# Nanobody mutations against a YciI family protein

The target is a YciI family protein from Luteolibacter.

Target sequence: MQFVLLIIHADPARWNSLTTDQRNEVHEACGVWHQELVDKGVAVHAVGLQAPDTTTVVRQKSGSVIVTDGPFSESKEVIGGFEIIDCASKEEAIAIAGRFPALDAGAVIEVRPTVTGPCKD

Starting nanobody, numbered sequentially along the chain: DVQLQASGGGSVQAGGSLRLSCVASQNVDKFYIVGWYRQVPGSQRERVALIGFDSTIYAGSVEGRFTISRDNAKNSIYLQMNNLKPEDSAVYYCRASFFESYWGQGTQVTVSS

Computed backbone of the complex, before any changes:
């Protein structure tokens, strides 16, 4: 079964309270967490995203394609990346997410199962 | 702060065994990175073995020959090194990390032909 672990920076104040060295330690720990998933054959794909100020929004308005800078959402909770995992159950996916070291540094994970095939309702 | 004391290094012939020990001043079972690194002069420290969250992680050059373990009652981390080769000669450092890295002072391992 495949799940998306959507990594959300839910507490930027907590993250900003860390020093550069502390943030580097968290990133290294997250790397170890990911390497375990790779070694077990559970990791399918993972991507880290740049800051929201690098975002471009594309939408349609009045029959025209409109392109604007900045994130679509006004929320302070920012998507930082995702991990796609293939594991036996949702319970396993939740346990994997619960071990993610950045949960202690202001991150939250949404665990969401994937659909099969393109564009399903 | 966490203090780490490494011991158990020495000189052995190729094919021999050594067991490294690292005693922590406090419990490190909640730390995200716990393990052993090694360094030869003029090179960067390289990862040898880590206790991950759900498994152990080994460098390819030592897999099958080295075993990392932990004894939480003694605040201790061990590295059992079997079938030692001359290329295993290095200073071995234990590490524990939780938002900050703590390192042992190192213990020399020398493997002769």
């Amino acid at each position: 079964m495949q799940f998306v672990l959507l990594i959300i920076h839910a507490d930027p104040a907590r993250w900003n309270s860390l020093t550069t060295d502390q943030r580097n330690e968290v990133h290294e720990a997250c790397g170890v967490w990911h390497q375990e998933l790779v070694d077990k054959g559970v990791a399918v794909h993972a991507v880290g995203l740049q800051a929201p100020d690098t975002t471009t929004v594309v939408r349609q308005k009045s029959g025209s394609v409109i392109v604007t800078d900045g994130p679509f959402s006004e929320s302070k909770e920012v998507i930082g990346g995702f991990e796609i995992i293939d594991c036996a159950s949702k319970e396993e996916a939740i346990a994997i997410a619960g071990r993610f070291p950045a949960l202690d540094a202001g991150a939250v994970i949404e665990v969401r199962p994937t659909v099969t095939g393109p564009c399903k309702d | 702060d966490v203090q780490l004391q490494a011991s158990g290094g020495g000189s052995v012939q190729a094919g021999g065994s050594l067991r490294l020990s690292c005693v922590a001043s406090q419990n490190v079972d909640k730390f995200y990175i716990v393990g052993w690194y090694r360094q030869v002069p003029g090179s960067q420290r390289e990862r040898v073995a880590l206790i991950g969250f759900d498994s152990t992680i080994y460098a390819g050059s030592v897999e099958g020959r080295f075993t990392i373990s932990r004894d939480n009652a003694k605040n201790s981390i061990y590295l059992q090194m079997n079938n030692l080769k001359p290329e295993d000669s290095a200073v071995y450092y234990c590490r524990a990390s939780f938002f900050e890295s703590y390192w042992g002072q190192g213990t020399q391992v020398t493997v002769s032909s």

None of these binders has been made or tested, so all structures and effects on binding are predictions.

## 1. E100S

Problem: The starting nanobody is the first template, the best design so far. What does E100S in its CDR3 do?

Solution: Predicted affinity is lower. Binder E100 only grazes target Q22 and E25, yet with serine there the complex cannot be modelled reliably. Such slight contacts do not explain the loss.

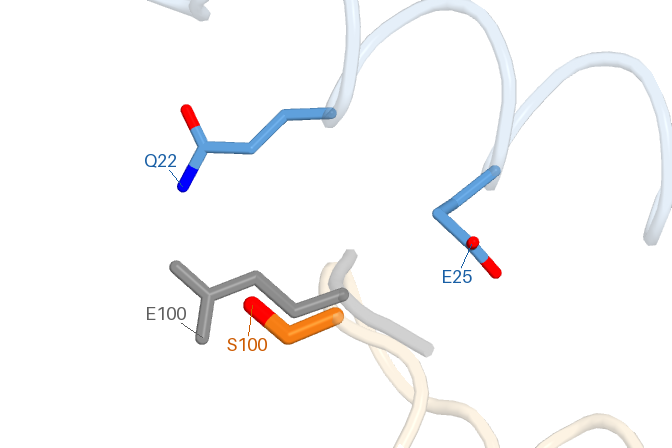
E100S beside target Q22 and E25, with the old side chain gray, the new one orange and target residues blue. Each close-up shows one of several predicted models, with close polar atoms joined by dashes; only those that persist from model to model count as bonds in the text.

## 2. F99K

Problem: How does the template respond to F99K in CDR3?

Solution: The modelled interaction gets much weaker. Binder F99 rests against target L18, Q22, V26, D104 and A105, while the lysine variant has no dependable binding position. Although D104 offers an opposite charge, this patch is substantially nonpolar and probably suits an aromatic ring better than a flexible, charged chain.

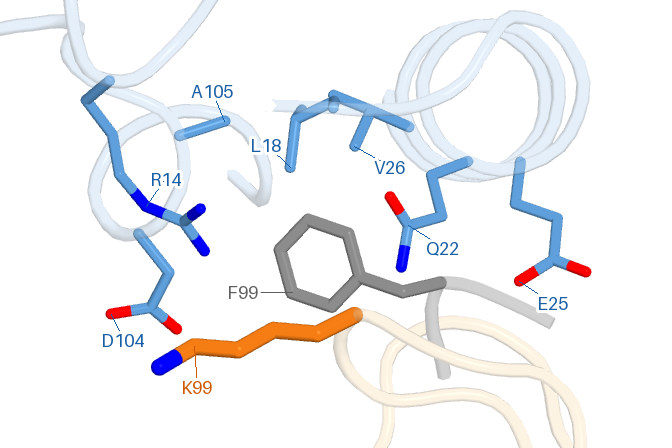
F99K with target R14, L18, Q22, E25, V26, D104 and A105.

## 3. S101T

Problem: S101T adds a methyl group in CDR3. What is the effect?

Solution: The predicted effect is strongly negative. Binder S101 forms a hydrogen bond with target E25, and the threonine variant cannot be placed with confidence. Threonine still has a hydroxyl, so its branch may crowd the site or turn that hydroxyl away.

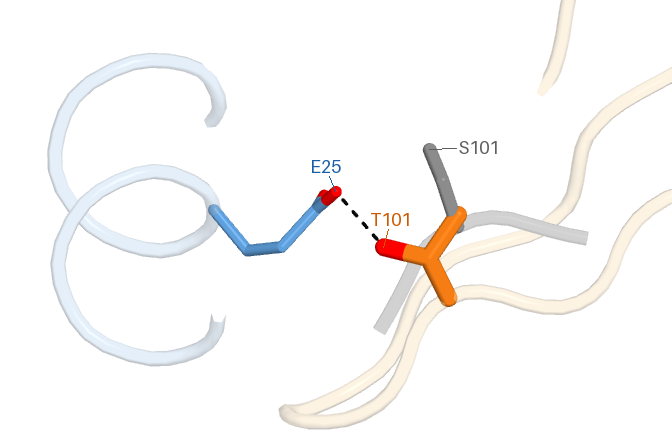
S101T next to target E25.

## 4. Y32L

Problem: What happens when Y32L replaces an aromatic side chain in CDR1 with an aliphatic one?

Solution: Predicted affinity is far lower. Binder Y32 lies against target A29 and P101 and hydrogen-bonds to target D104. With leucine, no trustworthy complex emerges. Leucine has neither a flat ring nor a side-chain hydrogen-bond donor, and either absence could matter.

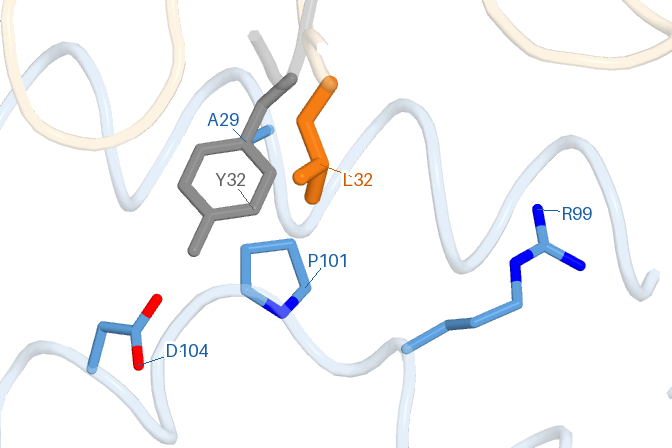
Y32L with target A29, R99, P101 and D104.

## 5. S55Y

Problem: S55Y puts a large ring into CDR2. How does the variant compare with the template?

Solution: Its modelled interaction is weaker. Binder S55 hydrogen-bonds to target E36 through both backbone and side chain, whereas the tyrosine variant's placement is uncertain. Tyrosine carries its hydroxyl much farther from the backbone and probably cannot reproduce that compact arrangement.

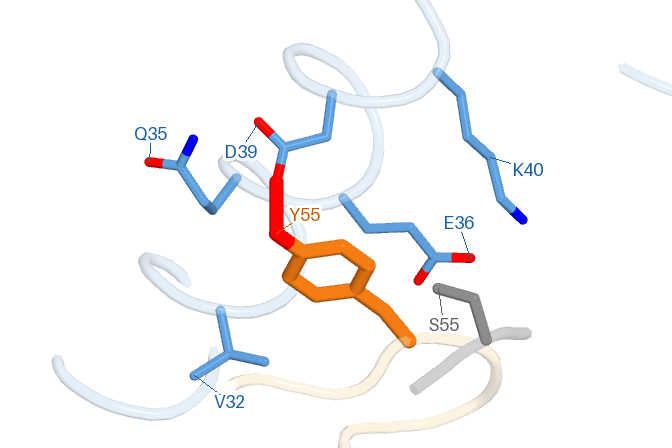
S55Y with target V32, Q35, E36, D39 and K40.

## 6. Y32G and F99K

Problem: What comes of combining Y32G in CDR1 with F99K in CDR3?

Solution: The effect on predicted binding is heavily negative. The variant gives up the ring that meets target A29, P101 and D104 and the ring that covers the patch around target L18 and V26, and it finds no convincing position. F99K is already very damaging alone, so the cost of glycine cannot be separated out.

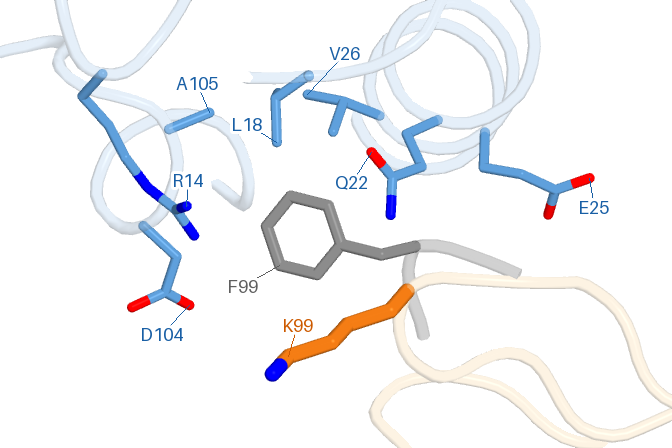
F99K, with the variant laid onto the template's pose, among target R14, L18, Q22, E25, V26, D104 and A105.

## 7. S55A and F98Y

Problem: S55A removes a hydroxyl from CDR2, and F98Y adds one to CDR3. What is the net result?

Solution: Predicted affinity ends up lower. Binder A55 still touches target E36 but loses serine's hydrogen bonds to it. Binder Y98 hydrogen-bonds to target D104, which F98 only brushes, and binder I57 gains contact with target V32 and Q35. Meanwhile, binder D54 comes close to the like-charged target E36. The poorer arrangement around E36 may outweigh the gains, but neither mutation is isolated.

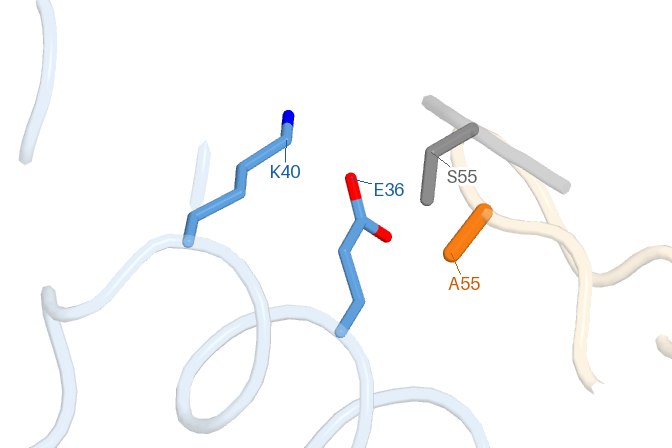
S55A beside target E36 and K40.

## 8. S97G

Problem: How does the template fare when S97G removes a CDR3 side chain?

Solution: The modelled interaction becomes far weaker. Binder S97 hydrogen-bonds to target E25, and the glycine variant yields no reliable complex. Losing the hydroxyl is a likely cause, and glycine may also loosen the loop.

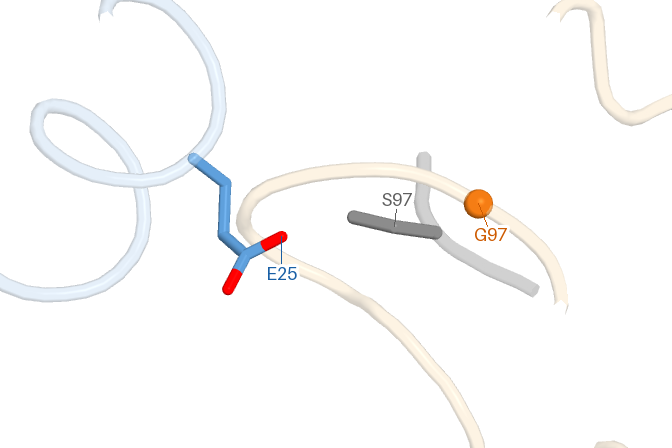
S97G near target E25, with the variant laid onto the template's pose.

## 9. I33R and S97T

Problem: What follows from I33R in CDR1 together with S97T in CDR3?

Solution: The variant has much lower predicted affinity. In the template, binder I33 sits against target E28, A29 and V32, and binder S97 bonds to target E25. The variant's contacts cannot be established. Arginine may suit the nonpolar A29 and V32 poorly, or threonine may disturb the bond to E25; the pair cannot tell these apart.

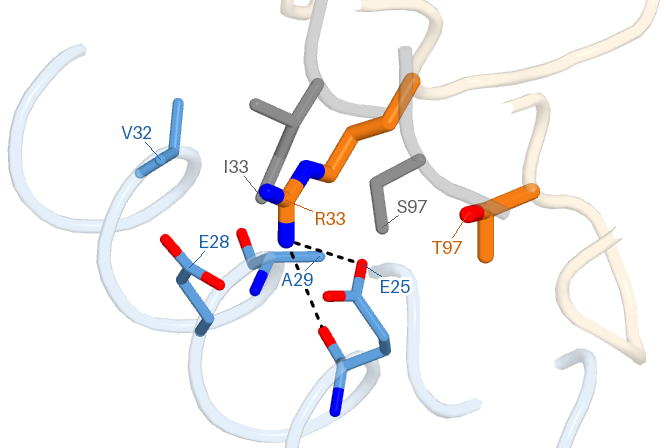
I33R and S97T with target E25, E28, A29 and V32.

## 10. I33F and S101N

Problem: I33F enlarges a CDR1 side chain, while S101N brings an amide into CDR3. Which way does predicted binding move?

Solution: The predicted effect is negative. Binder F33 meets target E28, A29 and V32, just as isoleucine does, and binder I57 picks up target Q35. Binder N101 touches target E25 without keeping serine's hydrogen bond. That missing bond is a plausible cause, though the larger ring could also contribute.

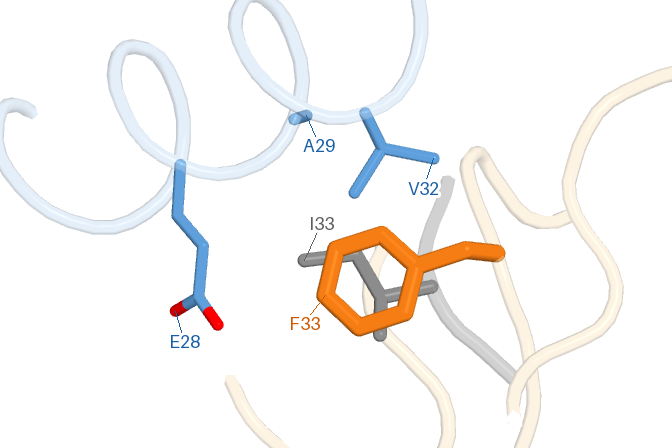
I33F with target E28, A29 and V32.

## 11. F99Q

Problem: What does a neutral, polar side chain do in CDR3 when introduced by F99Q?

Solution: Once again, the modelled interaction is much weaker. The ring of binder F99 no longer covers target L18, V26 and A105, and the complex becomes too uncertain to interpret. Since glutamine and lysine both fare badly, the lost ring seems a better explanation than charge alone.

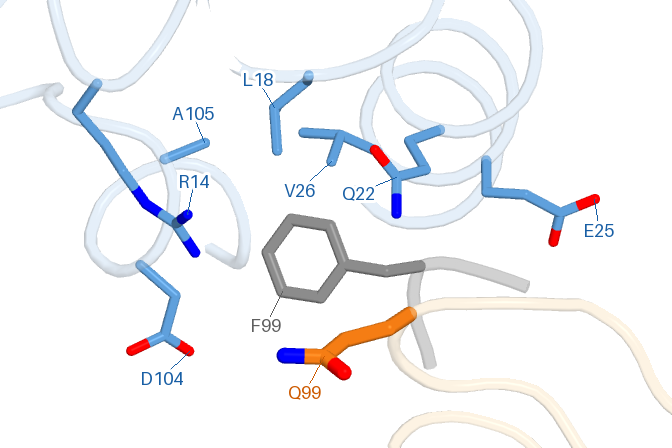
F99Q, with the variant laid onto the template's pose, among target R14, L18, Q22, E25, V26, D104 and A105.

## 12. D54R

Problem: D54R reverses a charge in CDR2. What is the outcome?

Solution: Predicted affinity is sharply lower. Binder D54 forms salt bridges with target K40 and R99, rests against K40, and bonds to target E36 through its backbone. The arginine variant has no credible placement, probably because a long, positive side chain is repelled by the residues that attract aspartate.

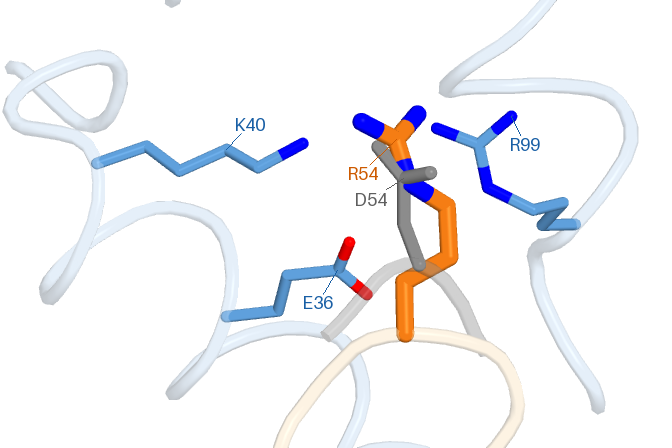
D54R with target E36, K40 and R99.

## 13. R95V and S97T

Problem: How do R95V and S97T, both in CDR3, affect the template?

Solution: Together they have a large negative effect on predicted binding. Binder R95 makes salt bridges with target E25 and E28, and binder S97 hydrogen-bonds to E25. The variant cannot be positioned reliably. Valine cannot replace the salt bridges, but S97T appears in another much weaker variant too, so either mutation could be responsible.

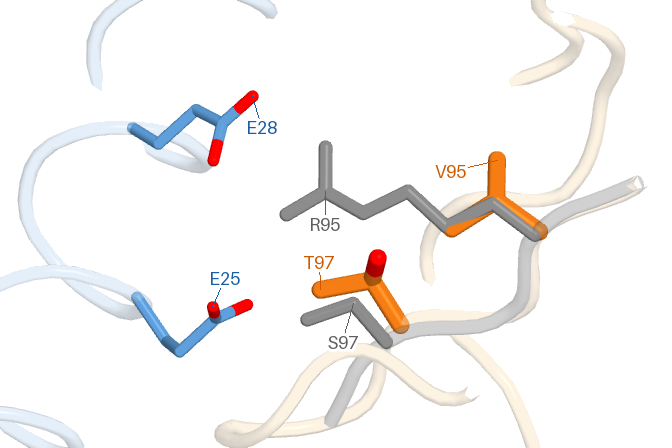
R95V and S97T near target E25 and E28, with the variant laid onto the template's pose.

## 14. Y32W and S55T

Problem: What results from Y32W in CDR1 combined with S55T in CDR2?

Solution: The modelled interaction gets much stronger. Binder W32 keeps tyrosine's contacts with target A29 and P101 and still hydrogen-bonds to target D104. It also lies against target E25, V26 and D104. Binder T55 retains the backbone bond to target E36 and touches target K40, although the side-chain bond to E36 is absent in this model. Binder F98 also settles against D104.

Tryptophan's broader ring, with an NH group to donate a hydrogen bond, plausibly fills the site better. The mutations arrive together, however, so neither can take sole credit. This variant becomes the template.

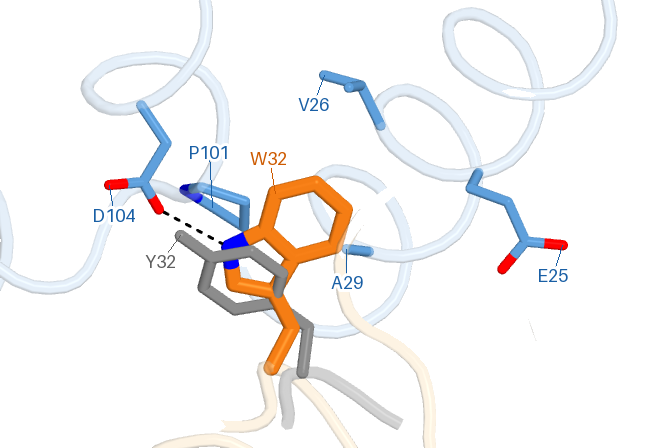
Y32W with target E25, V26, A29, P101 and D104.

## 15. R95Y

Problem: The template now carries W32 and T55. What does R95Y in CDR3 do to it?

Solution: Predicted affinity is far lower. Binder R95's salt bridges with target E25 and E28 give way to a glancing contact between tyrosine and E25. Binder S101 gains a backbone hydrogen bond to E25, while binder D54 nears the like-charged target E36. This single mutation suggests that the acidic patch needs a positive partner, consistent with the variant containing R95V.

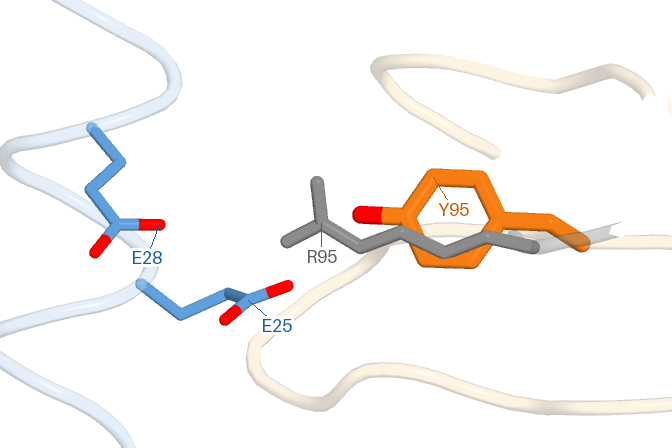
R95Y beside target E25 and E28.

## 16. E100K

Problem: What is the effect of reversing a CDR3 charge with E100K?

Solution: Predicted affinity is essentially unchanged. Binder E100 skims target Q22 and E25, and lysine skims only E25, without forming a salt bridge. Binder W32 loses some contact with target D104. Charge at this peripheral position seems to matter little. Given the earlier loss with serine, a long side chain may help, though the templates differ. The template keeps E100.

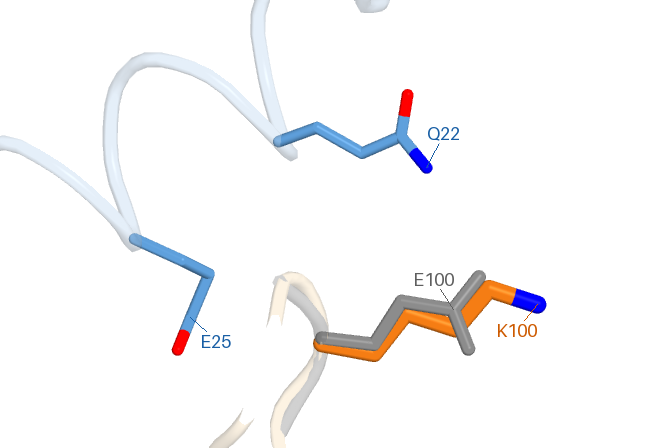
E100K with target Q22 and E25.

## 17. I33L

Problem: I33L swaps a CDR1 residue for its isomer. How does the variant compare?

Solution: The predicted effect is positive. In the current template, binder I33 rests only on target V32. Leucine reaches target E28 and A29 as well, restoring contacts seen in the starting design. Branching farther from the backbone may let it fit this helix better beside binder W32. I33L joins the template.

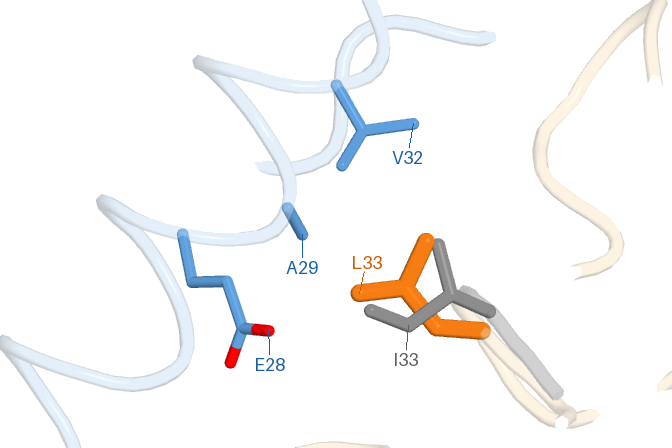
I33L with target E28, A29 and V32.

## 18. F53H and F99L

Problem: What happens when F53H in CDR2 is paired with F99L in CDR3?

Solution: The modelled interaction is greatly weakened. Binder F53 lies against target A29, V32, W33, E36, R99 and P101; histidine keeps only the R99 contact and the backbone bond to E36. Binder F99 covers target L18, V26, D104 and A105, whereas leucine reaches only L18.

Binder W32 also loses its hydrogen bond to D104, and binder D54 and T55 lose their backbone bonds to E36. Binder Y37, D54 and I57 gain contacts with target E28, K40 and Q35, respectively, but these apparently fall short. Both smaller side chains cover less surface, and either could drive the loss.

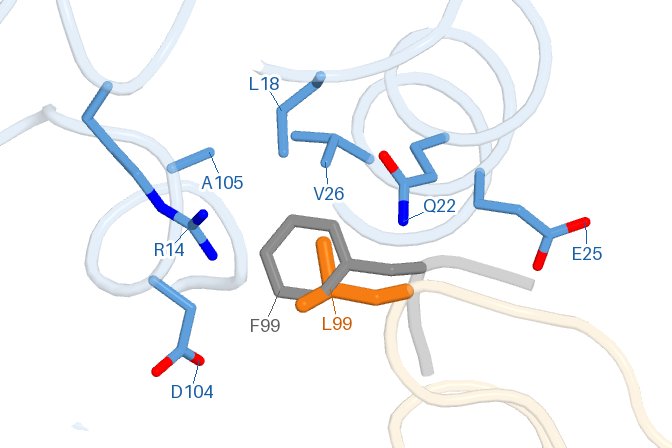
F99L with target R14, L18, Q22, E25, V26, D104 and A105.

## 19. F53W and F99T

Problem: F53W enlarges a CDR2 ring, and F99T puts a small, polar residue in CDR3. How does the variant fare?

Solution: Its predicted affinity is much lower. Binder F53 and F99 both make broad contacts in the template, but the variant gives no dependable complex. Threonine probably leaves the patch around target L18 and V26 poorly covered, in line with the other replacements of F99. Whether tryptophan could fit beside target W33 and R99 remains open.

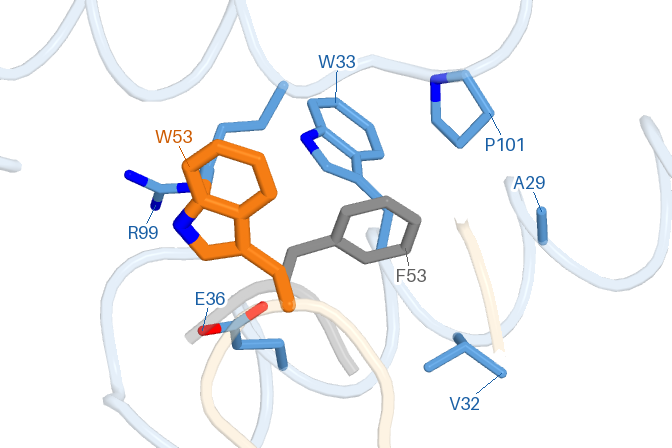
F53W with target A29, V32, W33, E36, R99 and P101.

## The best design and what the target wants

The best design carries Y32W, I33L and S55T. Its predicted affinity is far higher than that of the starting nanobody, and its interface is modelled with confidence.

Final sequence: DVQLQASGGGSVQAGGSLRLSCVASQNVDKFWLVGWYRQVPGSQRERVALIGFDTTIYAGSVEGRFTISRDNAKNSIYLQMNNLKPEDSAVYYCRASFFESYWGQGTQVTVSS

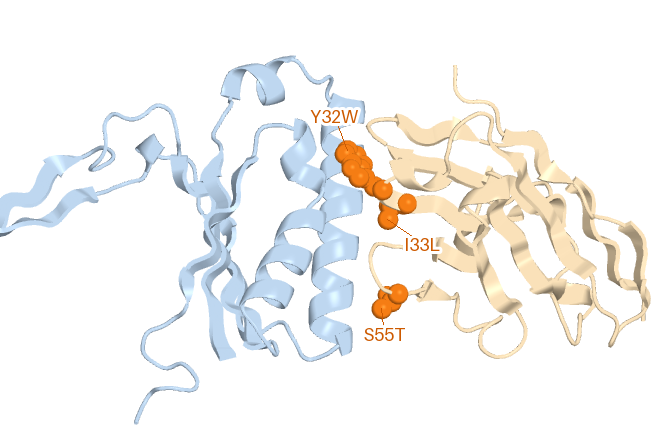
The whole final complex, with the target pale blue, the binder pale orange and side chains that differ from the start as orange spheres.

The predictions favor broad, nonpolar side chains against the target's helices. Binder W32 spans target V26, A29 and P101 while bonding to D104, and binder L33 fits against target E28, A29 and V32. Binder F53 covers the surface around target W33 and R99, and binder F99 covers target L18, V26 and A105.

They also favor matched charges and compact hydrogen-bond donors. Target E25 and E28 pair with binder R95, supported by binder S97 and S101 at E25 and, in the final model, framework R47 at E28. Target K40 and R99 call for an acidic partner, binder D54. Target E36 accepts backbone bonds from binder positions 53 to 55, and the final model adds a side-chain bond from T55.

The changes to avoid, on these predictions, are removing the rings at binder positions 32 and 99, losing the positive charge at 95, reversing the charge at 54, putting a bulky residue at 55, and replacing the serines at 97 and 101. Binder position 100 tolerates lysine in place of glutamate but does less well with serine.